# Reshaping a minibinder against archaeal ribosomal protein uS17

The target is small ribosomal subunit protein uS17 from Archaea.

Target sequence: MVGIDVKEPKTKCDDPNCPFHGTLPVRGQILEGIVTSDKAERTITVERSFYKFIRKYERYEKRKSKITAHKPDCIEVKVGDSVKIAECRPLSKTKHFVVVEVKGES

Starting binder: GELRRIARMLRYAVRLAIRRGESARVVRELKLVHIAAREAVEYIERNGLHYLDANVIRLVKRDLREILRIARSRDVRREIRRIIG

Predicted complex (target, then binder):
Amino acid sequence: MVGIDVKEPKTKCDDPNCPFHGTLPVRGQILEGIVTSDKAERTITVERSFYKFIRKYERYEKRKSKITAHKPDCIEVKVGDSVKIAECRPLSKTKHFVVVEVKGES
Amino acid sequence: GELRRIARMLRYAVRLAIRRGESARVVRELKLVHIAAREAVEYIERNGLHYLDANVIRLVKRDLREILRIARSRDVRREIRRIIG
Repeated sequence: MVGIDVKEPKTKCDDPNCPFHGTLPVRGQILEGIVTSDKAERTITVERSFYKFIRKYERYEKRKSKITAHKPDCIEVKVGDSVKIAECRPLSKTKHFVVVEVKGES
Repeated sequence: GELRRIARMLRYAVRLAIRRGESARVVRELKLVHIAAREAVEYIERNGLHYLDANVIRLVKRDLREILRIARSRDVRREIRRIIG
């Protein structure tokens, strides 16, 4: 089940935490970022830069963040890829996102 | 608007950087600026906050000046400079 408008992967997997082939529901905001690490099992680090609107000053400021995300077995990524991640229930203390789409190098 | 046009130019700059074999760092930094600009365009347009376009454009240009310090390809540098103005 995926309640988000993304491309479905072409391969299938048995990952229970896959939003396409398992039972992991996803919701909330889809964020986009760049993979900076893929060394951990089924886990990637995604880096984002974004311009945050600061209401007190009514202006944007630049921010950076790193997000740990679950990588379903059916989605292949590598360092440098652009990915879309969606919020999900906590899979660990620091992992509350799952990869839902890879855009590759384009 | 001008910010949306810059976001489109940033996407082209990313593709050009990849084609010209720029370093992984240059490609990553350009991708990050492109994503940030696109997200800002969507938020501003959705909420009618167009008076903030100039603020975001200044931030984009500042980020691009930093990327120019490490970009090596003539074509990529020229495209970045076109965005900066």

None of these binders has been made or assayed, so every structure and binding effect here is a prediction.

## Helix 3 beside target Y51 and K62

The first trial changes the binder's helix 3 with R62P, and predicted affinity holds about level. The arginine only grazes target K62, and the proline makes no lasting contact, so little is lost at the interface. Proline usually strains a helix, but no clear penalty shows here. The starting design remains the template, the best design so far and the one on which each trial builds.

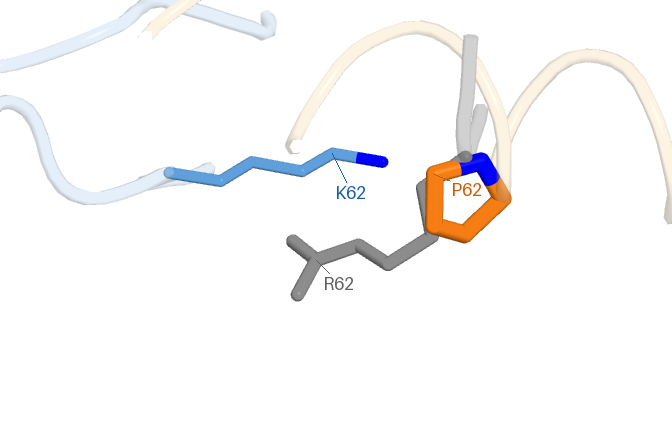
R62P beside target K62, with the old side chain in gray, the new one in orange and the target in blue. Here and below, any dashes link polar atoms that lie close in one sampled model; the text goes by what most predictions agree on, which may be fewer bonds.

V60M, on the same helix, also makes little predicted difference. Valine rests against target Y51, whereas the longer methionine merely brushes it. Elsewhere binder K31 gains a salt bridge to target E105, but there is no net benefit and valine stays.

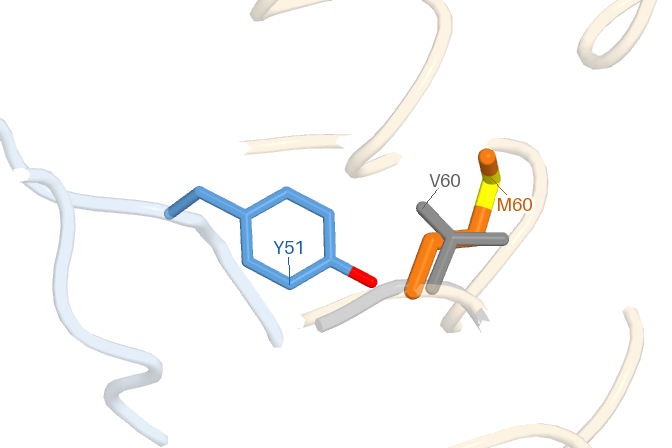
V60M next to target Y51.

## Helix 2 over target I34

The next trial pairs L32I on helix 2 with H50Y on helix 3, and predicted affinity falls. Binder L32 lies against target I34, E47 and R48, while isoleucine keeps I34 and trades the others for S49. Branching closer to the backbone may suit this surface less well. Neither residue at binder position 50 holds a contact with the target, which makes L32I the likelier cause, although the pair cannot be separated. Both changes are dropped.

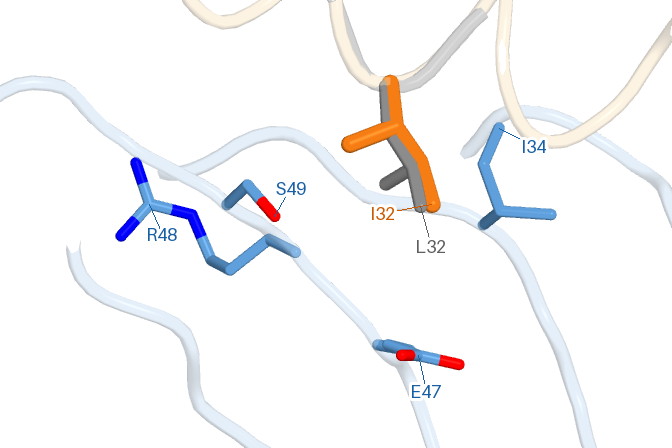
L32I among target I34, E47, R48 and S49.

## Helix 3 along target F53 to K62

L52M, near the start of helix 3, is expected to help. Leucine already sits against target F53 and Y60, and methionine keeps those rings while also reaching target R59. Its longer, flexible chain probably follows this surface more closely. The salt bridge from binder K31 to target E105 appears too, though it brought no net gain alongside V60M. M52 enters the template.

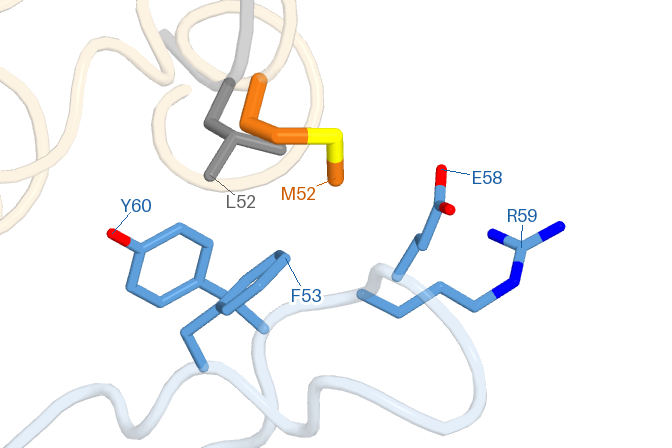
L52M with target F53, E58, R59 and Y60.

When the reversal M52L is combined with neighboring D53E, predicted affinity falls. The restored leucine contacts only target Y60, giving up F53 and R59, and binder K31 loses its bridge to target E105. Neither acid at binder position 53 engages the target. The result fits the preference for methionine, though D53E may contribute, and the template keeps M52 and D53.

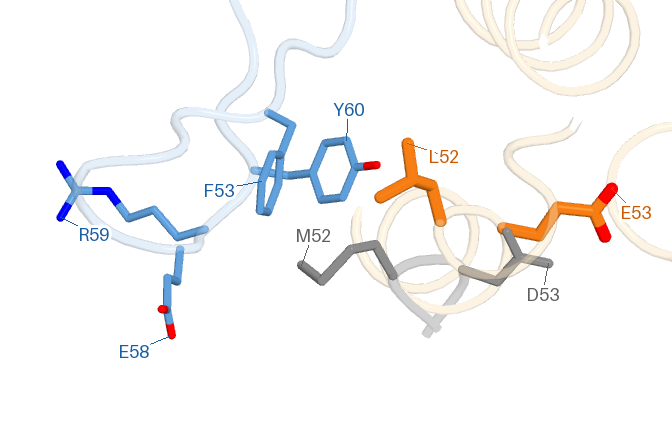
M52L and D53E near target F53, E58, R59 and Y60.

Farther along helix 3, R62N leaves predicted affinity essentially unchanged. Like proline, asparagine gives up the arginine's glancing contact with target K62. Such different replacements being tolerated suggests that this side chain adds little to the interface. The template retains arginine.

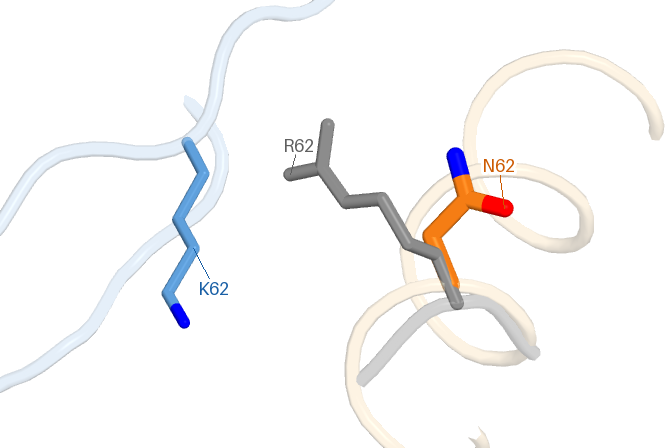
R62N beside target K62.

## Helix 2 and the target's aromatic patch

A37L, on helix 2, is expected neither to help nor to hurt. Alanine just skims target Y51, and leucine does no more despite its size, while binder V56 loses its packing against that ring. The added bulk seems to find nothing useful to fill, and it is not kept.

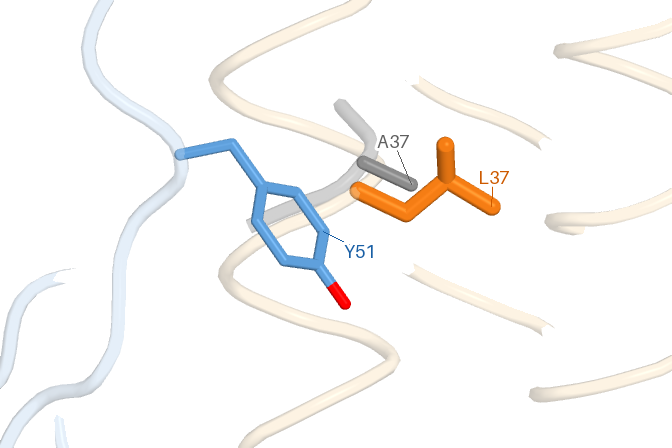
A37L near target Y51.

One residue earlier, A36F makes predicted affinity fall sharply. The alanine's methyl group nestles against target F50 and Y51. With phenylalanine the binder cannot be placed reliably, so there are no new contacts to interpret. A plausible reading is that the helix lies too close to the target here to admit a ring. Alanine stays.

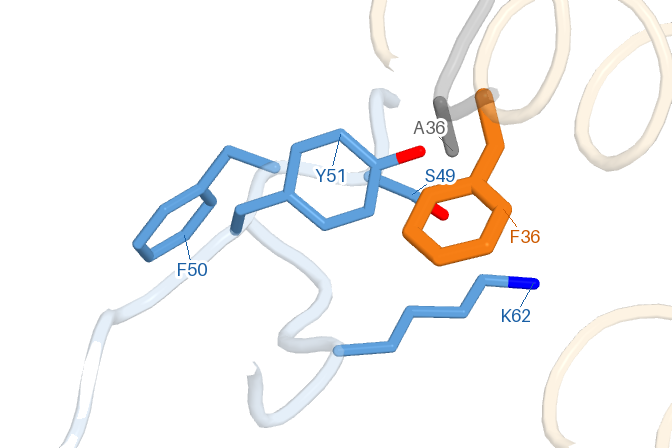
A36F with target S49, F50, Y51 and K62.

With A24I and Y43D, at opposite ends of helix 2, predicted affinity rises. Binder Y43 only brushes target F53 and Y60, whereas the short aspartate forms a hydrogen bond to Y60. Binder L49 also settles against that tyrosine, while the bridge from binder K31 to target E105 disappears. Position 24 has no stable contact before or after in this comparison. Replacing a loosely placed ring with a defined polar contact is an attractive explanation, but this trial cannot divide the credit. Both changes join the template.

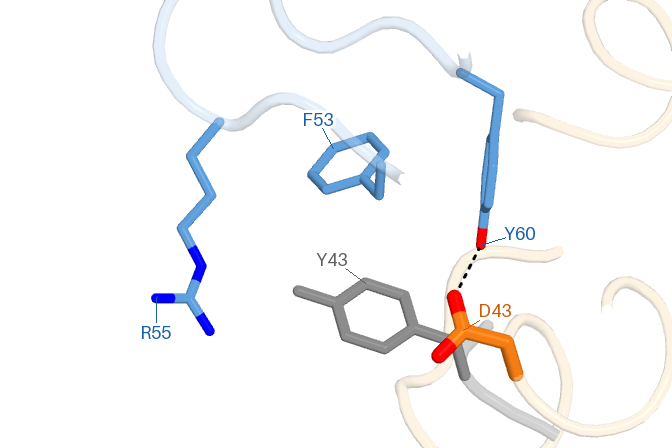
Y43D with target F53, R55 and Y60.

## Helix 2 around target I34 and G80

L32M has no appreciable effect on predicted affinity. Methionine preserves the leucine's packing against target I34 and E47 but lets go of R48. Isoleucine lost E47 as well, which hints that reaching E47 matters more than reaching R48, although that variant carried a second change. The template keeps leucine.

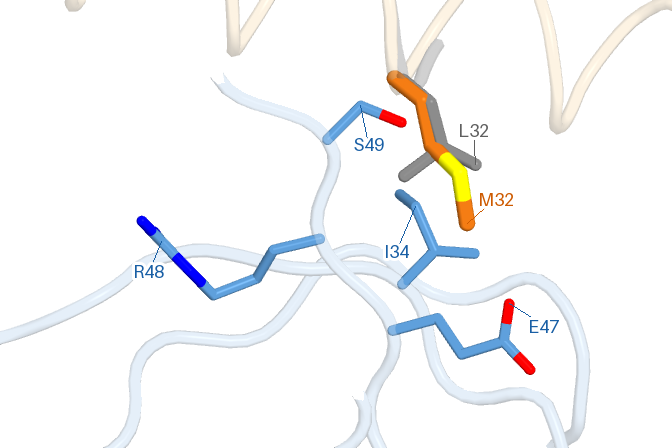
L32M among target I34, E47, R48 and S49.

A helical turn away, R28I is expected to help. In the template the arginine simply leans on target I34, without the salt bridge to target E47 that it makes in the starting design. Isoleucine keeps I34 and adds target T36 and G80, and binder A36 now meets target S49 too. A compact hydrophobic group probably covers this patch better than a long, mobile, charged one. I28 is carried forward.

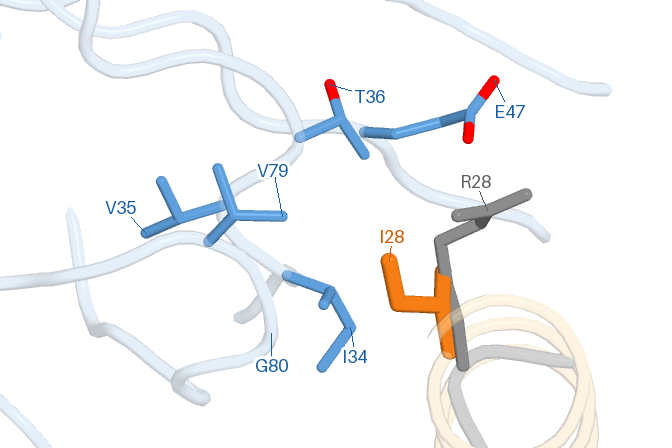
R28I with target I34, V35, T36, E47, V79 and G80.

## The middle of helix 2 and target S49 to Y51

H34T and A36Y together are expected to hurt badly. Binder position 34 makes no persistent contact as either residue. The tyrosine keeps the alanine's contacts with target S49, F50 and Y51 and even reaches K62, but helix 3 loosens: binder M52 loses target F53, binder N55 loses target R59, and binder L59 loses target Y60. The ring may be propping the surfaces apart, in keeping with A36F, though H34T cannot be excluded. Neither change is kept.

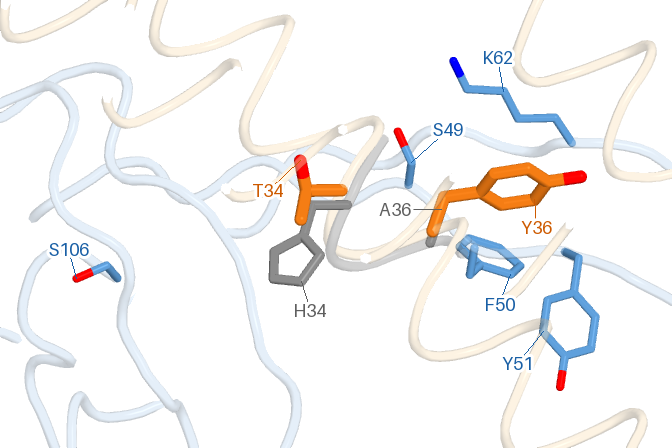
A36Y and H34T with target S49, F50, Y51, K62 and S106.

With A36I alone, predicted affinity again falls steeply. Isoleucine touches target S49, F50 and Y51 just as alanine does. Binder V60 gains a backbone hydrogen bond to target Y51, while binder L59 comes away from target E61. These small shifts hardly explain so large a loss, but every larger residue tried here fares poorly, suggesting that space is tight. The template keeps A36.

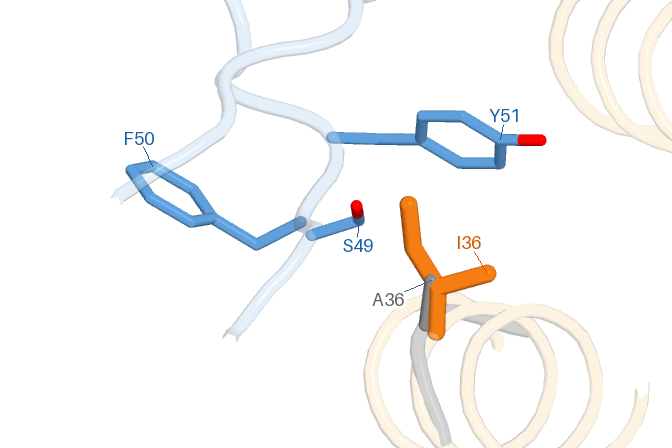
A36I against target S49, F50 and Y51.

## Polar side chains along helix 2

The next trial combines K31D with D43E, and predicted affinity falls a long way. Binder K31 lies across target I34 and hydrogen bonds to the backbone of target G80. Aspartate keeps the packing but loses the bond, as one would expect of a short side chain that cannot donate to a carbonyl. At position 43, the longer glutamate rests on target Y60 without the hydrogen bond, and binder L49 loses the contact it has in the template with target F53. Either change could account for much of the loss, and both are discarded.

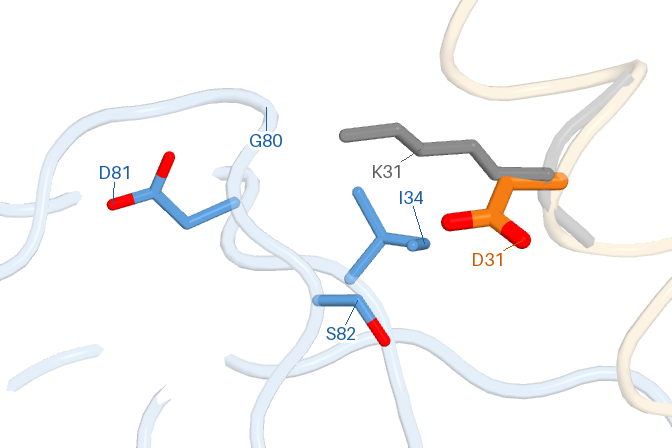
K31D with target I34, G80, D81 and S82.

H34L is predicted to be roughly neutral. Neither histidine nor leucine stays in contact with the target, so the extra hydrophobic surface apparently has no partner. Histidine remains.

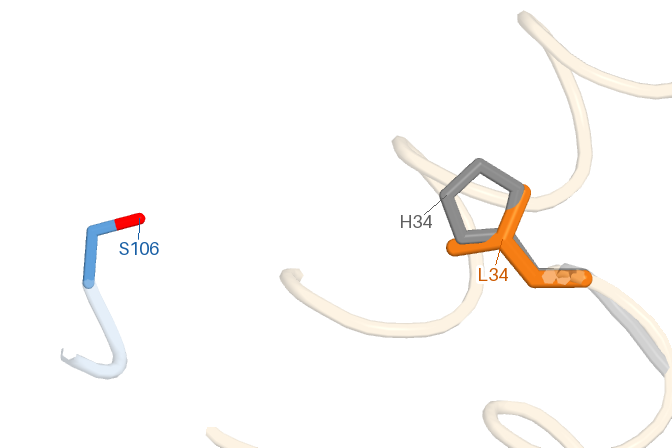
H34L with target S106.

D43V is expected to hurt. Valine's side chain cannot hydrogen bond and only grazes target Y60, and binder L49 again parts from target F53. This single change shows that the identity of residue 43 matters in the predictions. Among tyrosine, aspartate, glutamate and valine, only aspartate makes the bond to target Y60, which is probably its advantage. D43 is retained.

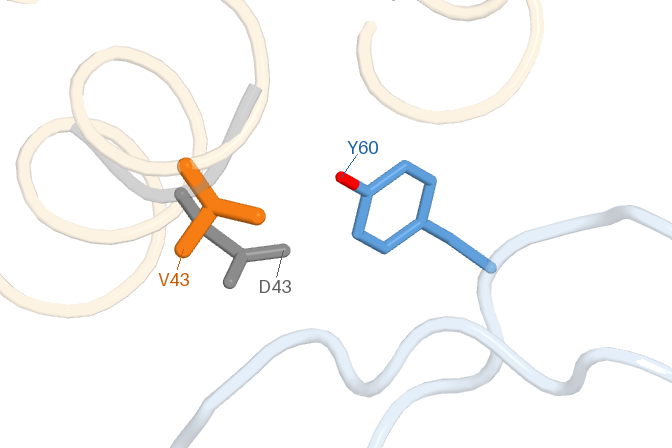
D43V beside target Y60.

## The whole interface

The best design carries A24I, R28I, Y43D and L52M. Its predicted affinity is far above that of the starting binder, and its interface is modelled with confidence. In this complex binder I24, which had no stable partner when introduced, rests against target V79.

Final binder: GELRRIARMLRYAVRLAIRRGESIRVVIELKLVHIAAREAVEDIERNGLHYMDANVIRLVKRDLREILRIARSRDVRREIRRIIG

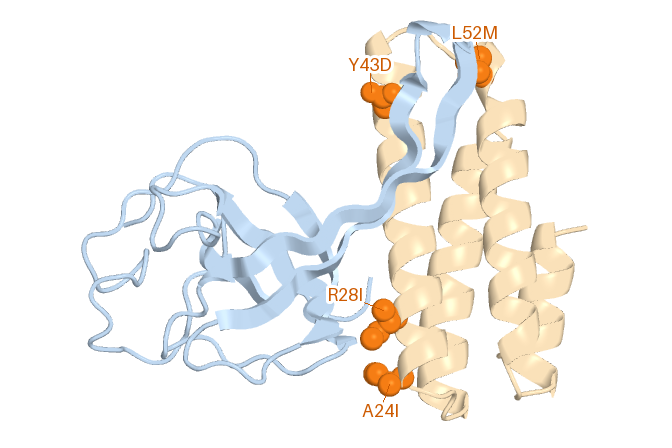
The final complex, with the target in pale blue, the binder in pale orange and the side chains that differ from the start as orange spheres.

The predictions favor a binder that lays helices 2 and 3 across the target's strands. On helix 2, aliphatic side chains at I28, L32 and I35 gather around target I34, with methionine tolerated at position 32. A small residue at position 36, here alanine, fits against target S49 to Y51. On helix 3, flexible M52 spans target F53, R59 and Y60, while binder V56, L59 and V60 cover the aromatic surface of target Y51 and Y60.

Polar contacts border this packing. The best supported is the hydrogen bond from a short acceptor, binder D43, to target Y60. Binder K31 and N55 bond to the target backbone at G80 and Y60, and binder R38, E39 and D63 form salt bridges with target E32, R48 and K62, respectively, although no trial isolates their contributions.

Above all, the predictions argue against added bulk at binder position 36, and against giving up the hydrogen bond at 43 or, less certainly, the one at 31. Isoleucine at 32 is also suspect. The single changes tried at binder positions 34, 37, 60 and 62 offer no predicted gain.